# Minibinder design against Rhodosorus marinus peptidyl-tRNA hydrolase

The binder covered a largely helical surface of peptidyl-tRNA hydrolase from Rhodosorus marinus. A greasy, glycine-rich helix near the target's N terminus formed one side, and a second helix, bordered by lysines and other polar residues, formed the other. All structures here were computed, and every effect on binding is a prediction rather than a measurement.

Target sequence: MAMTEEVLGIVGGLLVGFLIGRSRGGGGAGGGGFDGVFSEGSGLHGEYKIVLCVRTDLGMKKGKIAAQCGHATLGVYKEAVRFRPREVNAWEENAQPKIAVQIKSMNEARGLERAARSRGIPTYMVYDAGRTQISAGSMTVLAIGPARKDELDAITGKLKLL

Starting minibinder, 84 residues: SEEELEKEIDEFFDEVGDFLDNGDDDEVDAFFKELAQEEVFKEFAKEQGGDEDDADFRFVVKLLIFLDYLLFYKFFFFFFKKKK

Modelled complex:
């Protein structure tokens, strides 16, 4: 009841913003966007994405996964805006593509993070507060990017889709 | 402040996660229907690259659409406040 009301208010705001963006851009996702947005584009070419690497070994339910992916998306966005703003702009010009993949351990996540950071690609790890059946401080989602598709495929391309 | 906004966003995600896990199935379905029309769903499903008929895959696609809208909302909220 109170949660539904609050969630619907936020979704309503997102829908209004989405509709305004579509009206100004003249199209939906992939077809639109305001070219020459405040900064006249990124100057970069190619497909830019982020990858959300979700631990499937922790027993998280769908809602928990959604919350952790939300944290990961915003966390990596904040990092990337500060340190790779051109790549963020290119990613936004491509309608912000995101894909979700599976990882099975913290060691796998560390290996992926190391590979991404060695290429200068932003990353963000989400750690859970321990409110559920998983241990406090468990790493739940690793976000990587935004970066070019071919660079991301070199890091995560063999992982199974979520 | 930016810290206050981040706290509100964290609380929002906790509430959304609880709603998706423990909420009424009809309300959850209505929530996703508001987020994603069939054309938008097909576009995101193509990018993710899975089996469109699989229920778990369909949930993942809906999640990705929700995250896309979240970034749009955060962008307006953060950048509009900075301009003031």
């Amino acid at each position: 009841m109170a949660m539904t009301e609050e969630v619907l208010g936020i979704v309503g705001g997102l829908l209004v913003g989405f509709l305004i963006g579509r009206s100004r851009g003249g199209g939906g996702a992939g077809g639109g966007g305001f070219d020459g947005v405040f900064s006249e584009g990124s100057g970069l070419h190619g497909e830019y994405k982020i990858v959300l690497c979700v631990r499937t070994d922790l027993g998280m339910k769908k809602g928990k996964i959604a919350a952790q992916c939300g944290h990961a998306t915003l966390g990596v966005y904040k990092e990337a805006v500060r340190f790779r703003p051109r790549e963020v702009n290119a990613w936004e010009e491509n309608a912000q593509p995101k894909i979700a993949v599976q990882i099975k351990s913290m060691n796998e996540a560390r290996g992926l993070e190391r590979a991404a950071r060695s290429r200068g690609i932003p990353t963000y790890m989400v750690y859970d507060a321990g409110r559920t059946q998983i241990s406090a401080g468990s790493m739940t989602v690793l976000a990587i990017g935004p970066a070019r598709k071919d660079e991301l495929d070199a890091i995560t391309g063999k992982l199974k889709l979520l | 402040s930016e810290e206050e906004l981040e706290k509100e966003i964290d609380e929002f995600f906790d509430e959304v996660g609880d709603f998706l896990d423990n909420g009424d199935d009809d309300e959850v379905d209505a929530f996703f229907k508001e987020l994603a029309q069939e054309e938008v769903f097909k576009e995101f499903a193509k990018e993710q690259g899975g089996d469109e008929d699989d229920a778990d895959f369909r949930f993942v696609v809906k999640l990705l659409i929700f995250l896309d809208y979240l970034l749009f909302y955060k962008f307006f909220f953060f950048f509009f406040k900075k301009k003031k």

At the outset, binder helix 4 touched both target helices and reached Q96 and K98 beside them, while binder helix 1 lay along the target's G63 to L74 stretch. Each variant was built on, and compared with, the working design, meaning the best one up to that point.

## Helix 1 and the C-terminal part of helix 4

With F75K, the model suggested, the binder may well bind the target much as before. The binder's F75 had only grazed target Y77 and E92. The lysine packed against Y77, formed a salt bridge with E92 and donated a hydrogen bond to Q96. That chemistry suited the site, and the contacts did not explain the lack of a gain. The edit was set aside.

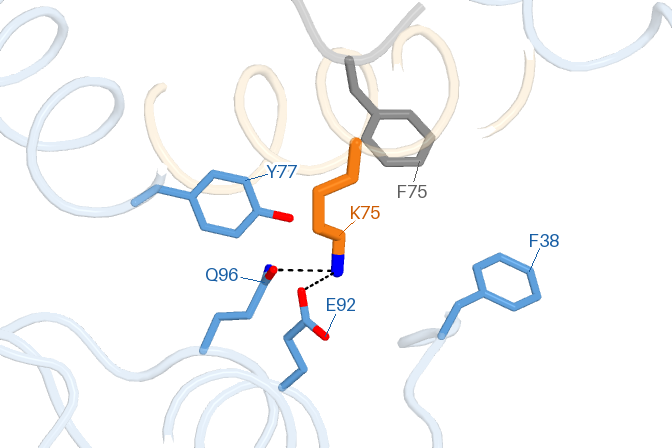
F75K beside target Y77, E92 and Q96, with the old side chain in gray, the new one in orange and target residues in blue. Throughout, dashed lines are the polar contacts of just the one model drawn; some don't hold up in repeat predictions, and the text doesn't count them.

Once F13P and D14W were made together, the binder was predicted to grip the target more tightly than the working design. Binder F13 had packed on target A67, G70, H71 and L74, and D14 had brushed H71 and R131, yet neither replacement kept a steady contact. Instead the pose shifted. Binder F12 took up packing on target H71 as D10 let go of it. Binder D21 left target K61 for a salt bridge with K64, and the backbone of binder L20 hydrogen-bonded to that of K64.

Proline tends to disrupt a helix, so the benefit may have come from reseating helix 1, though neither edit was tested alone. Both were carried forward.

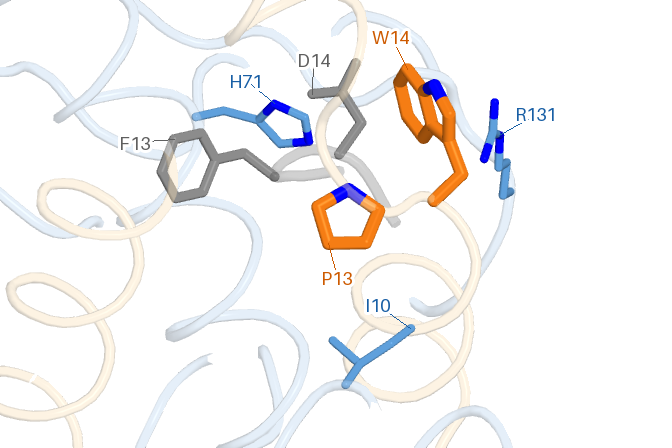
F13P and D14W, shown with target I10, H71 and R131.

The F75K variant of this new working design engaged the target more strongly in the model. Here the binder's phenylalanine had no steady contact, and the lysine again packed on target Y77, paired with E92 and hydrogen-bonded to Q96. Lysine can lay its carbon chain against a ring while offering its charge to polar neighbors. Since the same contacts had brought no gain earlier, their value probably depended on how the rest of the binder sat. This time F75K was kept.

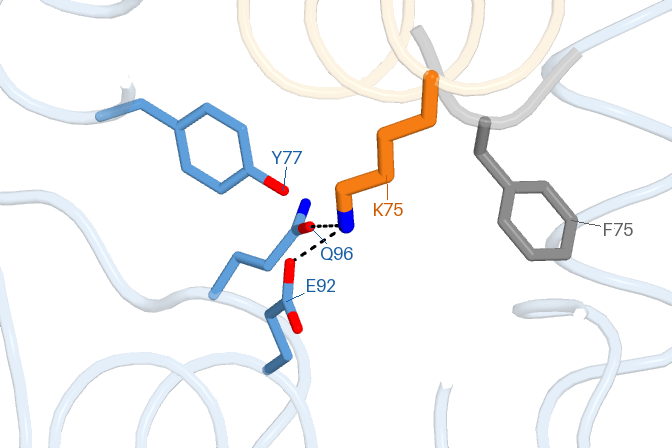
F75K in the design carrying P13 and W14, with target Y77, E92 and Q96.

If F72I was made, predicted binding was comparable to that of the working design. Binder F72 had packed on target G17. The isoleucine touched G17, F18 and G21, and binder F76 gained contact with target I20. This greasy surface seemed to accept either a ring or a branched aliphatic group, and the wider contact brought no clear advantage. F72 stayed.

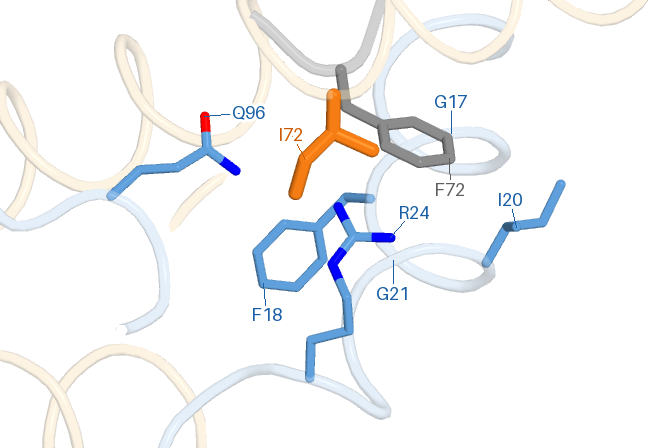
F72I beside target G17, F18, I20 and G21.

## The edge by the target's C terminus

For D56Y, the model indicated severely impaired binding, with no reliable placement of the binder. Binder D56, on helix 4, had only skimmed target L162, so lost contacts hardly explained the result. A bulky ring may not have fitted there, or the aspartate may have helped stabilize its own helix. D56 was retained.

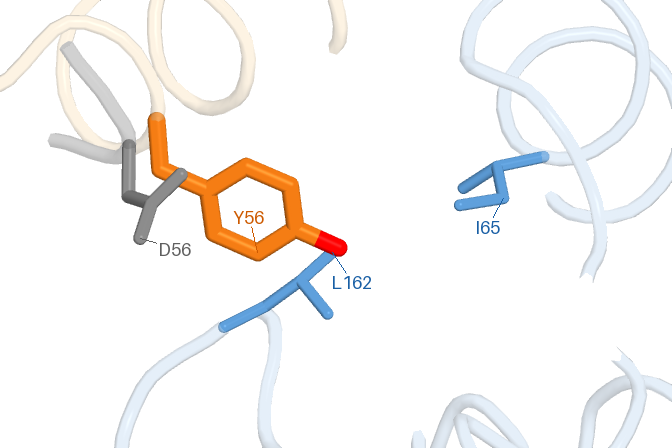
D56Y near target I65 and L162.

## Along the target's G63 to L74 helix

In the computational screen, G17L with D21A was predicted to strengthen binding greatly. Binder G17 had scarcely reached target A67, whereas the leucine packed on A67, G70 and H71, much of the patch once covered by binder F13. Replacing binder D21 gave up its salt bridge to target K64, leaving an alanine in light contact with G63, K64 and A67.

The pose shifted again, bringing binder F12 onto target G13, W14 onto L74 and F19 onto I10. A potentially repulsive approach of binder E15 to target E6 disappeared, as did binder V40's packing on target F18 and binder E43's salt bridge to target R22. Leucine plausibly filled the space over the small target residues, and both replacements favor a helix, but their contributions could not be separated. The pair entered the working design.

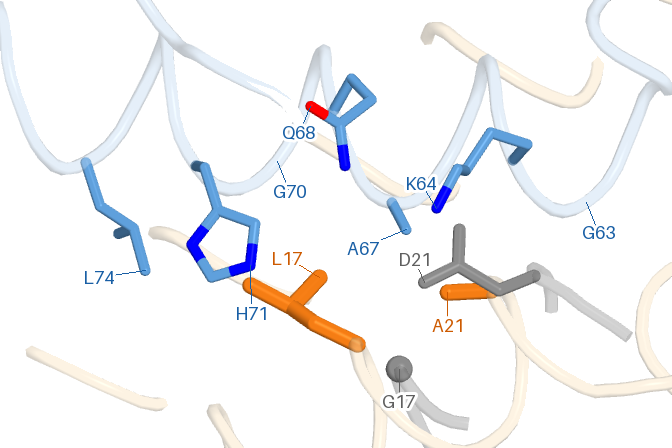
G17L and D21A, with target G63, K64, A67, G70 and H71.

With L20Y, the binder was expected to bind far less avidly. Binder L20 had packed on target G63, but the tyrosine made only glancing contact with G63 and K64. The binder moved, its F12 losing target G13 and its F19 and F31 losing target I10. Glycine leaves the target backbone exposed for close packing, and a long, rigid ring apparently could not use that space as leucine did. The edit was dropped.

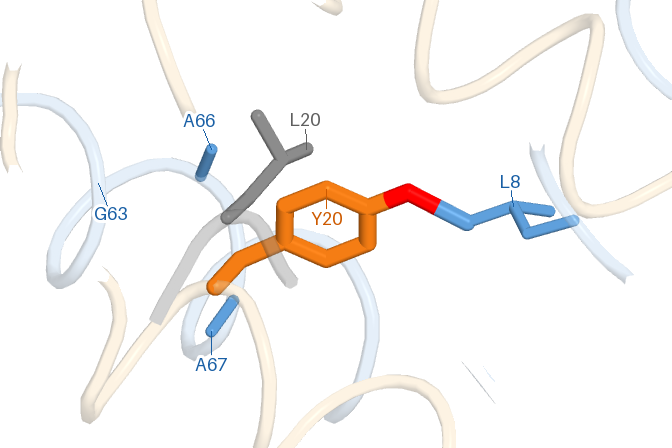
L20Y near target G63, A66 and A67.

Once D53N and K74R were introduced, the predicted grip was far looser, and no dependable pose emerged. Binder D53 lay in a loop without steady target contact, while binder K74 had packed on target L74. Arginine's broad charged head may have suited that leucine poorly, or the loop may have needed its aspartate. The cause remained open, and neither edit was kept.

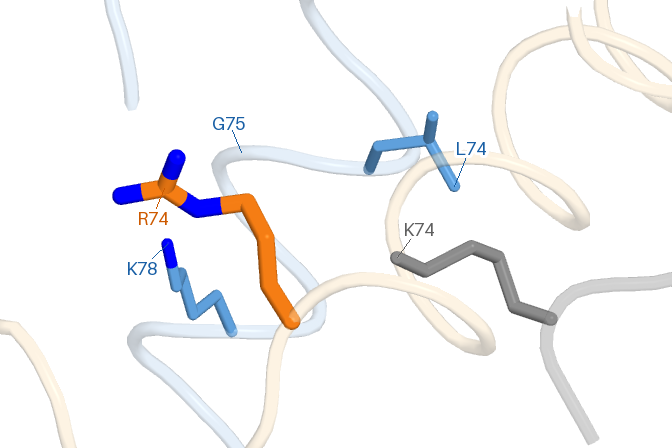
K74R beside target L74, G75 and K78.

The variant combining A21M and V28L engaged the target far less strongly in the calculation, again without a trustworthy pose. Binder A21 had sat lightly against target G63, K64 and A67, and V28, on helix 2, had packed on G63. Enlarging both could have crowded this close approach to the target backbone, although either alone might have been responsible. Both were discarded.

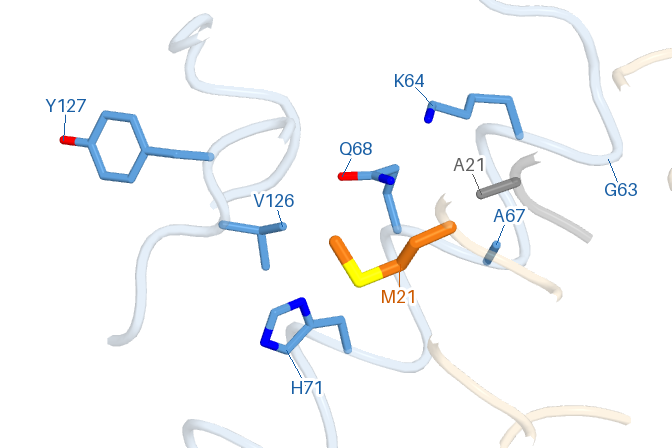
A21M near target G63, K64, A67 and Q68.

If L63A was made, computed binding was much poorer and the binder could not be placed with confidence. Binder L63, on helix 4, had packed on target A66 and C69. Those short side chains leave a partner to supply most of the bulk, so trimming the leucine probably opened a cavity. L63 was retained.

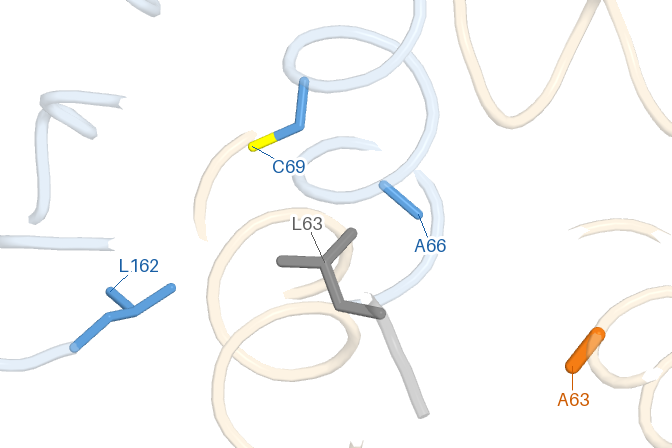
L63A beside target A66, C69 and L162.

Model output for A21L with D25S showed badly impaired binding. The leucine turned binder A21's light contacts into packing on target K64, while the serine lost binder D25's faint contact with target K61. Elsewhere, binder V28 came off target G63 and F66 came off target L14. As with methionine, a larger residue at 21 may have wedged the surfaces apart, but removing an acid near the target's lysines could also have mattered. The working design stood.

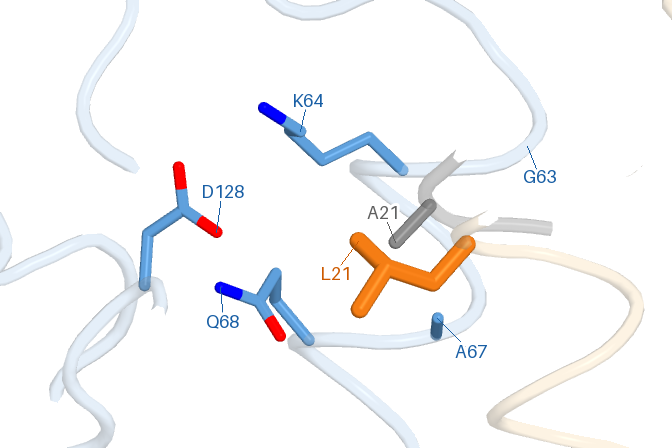
A21L beside target G63, K64, A67 and Q68.

L67Q was predicted to weaken binding sharply, leaving no credible pose. Binder L67 had packed on target C69 and K98. Glutamine is of roughly similar size, but burying its amide without good hydrogen-bond partners is costly, which suggested that this site needed a nonpolar group. The edit was not adopted.

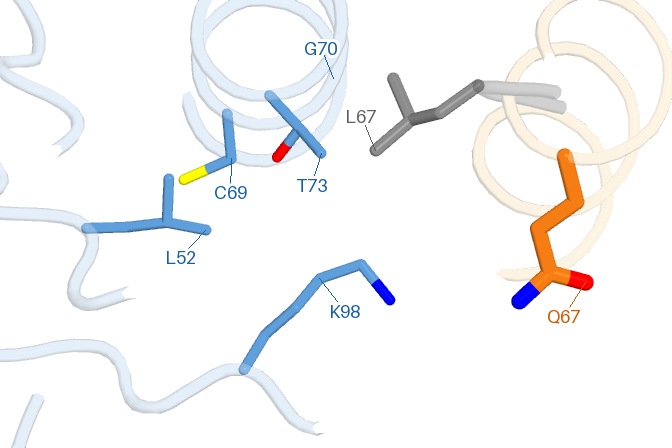
L67Q among target L52, C69, T73 and K98.

## Where the binder meets the target's N-terminal helix

With L17V and L35A, the model suggested a far less avid binder. At binder position 17, valine kept target A67 but fell short of G70 and H71. On helix 2, alanine lost the contact that binder L35 had made with target L14. The pose shifted, separating binder F12 from target G13, V16 from I10 and F19 from V7. Both edits removed hydrophobic bulk, and either could have unseated the binder. Both leucines stayed.

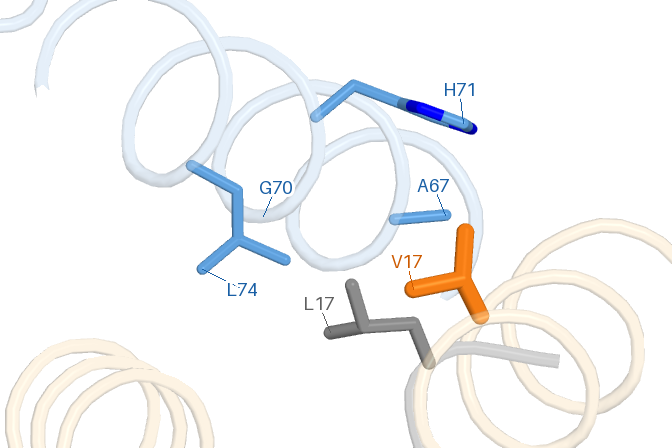
L17V beside target A67, G70, H71 and L74.

Once F66H was made, the modelled grip was much looser and the pose became uncertain. Binder F66 had bridged the two target helices by packing on L14 and A66. Histidine kept a ring, but a smaller and more polar one, probably ill suited to that nonpolar junction. F66 was retained.

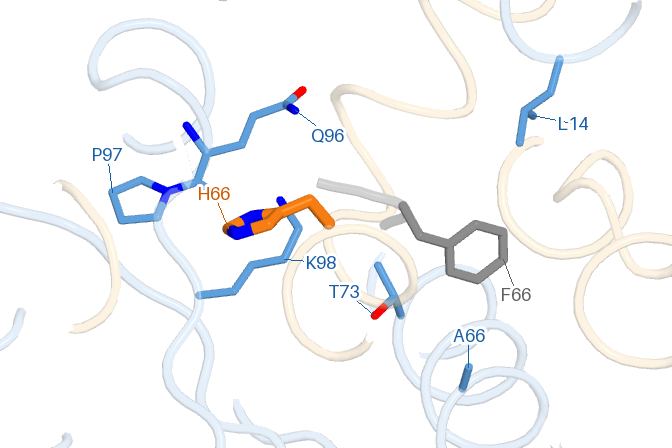
F66H with target L14, A66, T73 and K98.

The variant carrying F31W and L64Q was computed to engage the target far less strongly, with no convincing pose. Binder F31 had nestled against target I10, V11 and L14, and binder L64 had packed on target K98. Tryptophan may have overfilled the first site, or glutamine may have made a poor cover for the lysine's carbon chain. Their effects were not separated, and neither was kept.

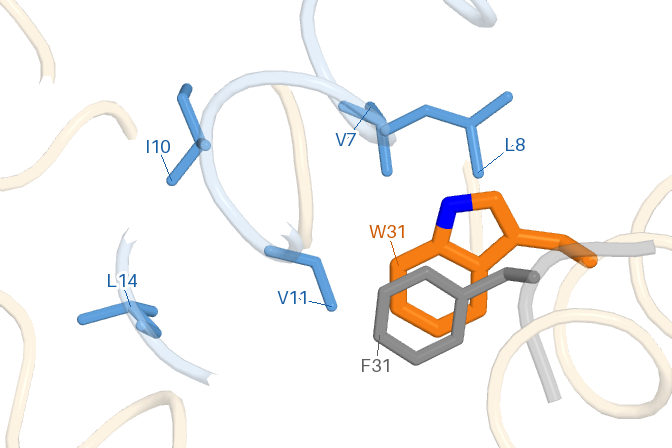
F31W against target V7, I10, V11 and L14.

## The resulting interface

The best design carried F13P, D14W, G17L, D21A and F75K. It was predicted to bind far better than the starting design, with a confidently modelled interface.

Final sequence: SEEELEKEIDEFPWEVLDFLANGDDDEVDAFFKELAQEEVFKEFAKEQGGDEDDADFRFVVKLLIFLDYLLFYKKFFFFFKKKK

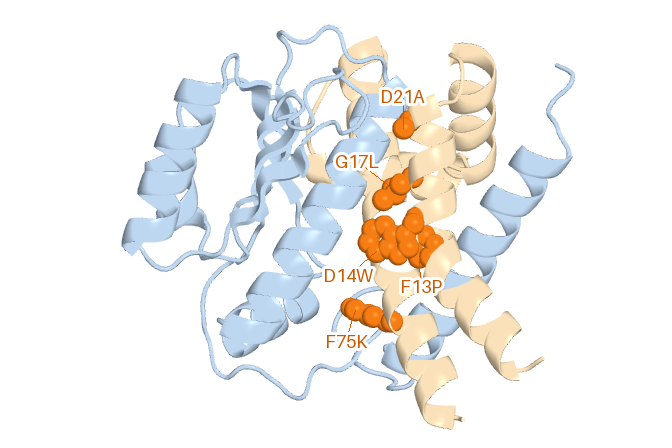
The final complex, with the target in pale blue, the binder in pale orange and side chains that differ from the start as orange spheres.

The predictions favored closely fitted hydrophobic side chains across both target helices. Single edits gave the clearest support to binder L20 on target G63, L63 on A66 and C69, L67 on C69 and K98, and F66 between L14 and A66. Paired edits also pointed, less conclusively, to binder L17 over target A67, G70 and H71, and to binder F31 and L35 on the I10, V11 and L14 patch. Binder position 72 accepted phenylalanine or isoleucine.

At the polar rim, the predictions favored lysine at binder position 75, facing target E92 and Q96, though only after helix 1 had changed. Binder D68 also met target Q96 and K98 but was never varied. The changes to avoid were shrinking binder L63, putting polar groups at 66 or 67, and placing tyrosine at 20 or 56. Added bulk at binder position 21 also looked unfavorable, although it was only tried alongside other edits.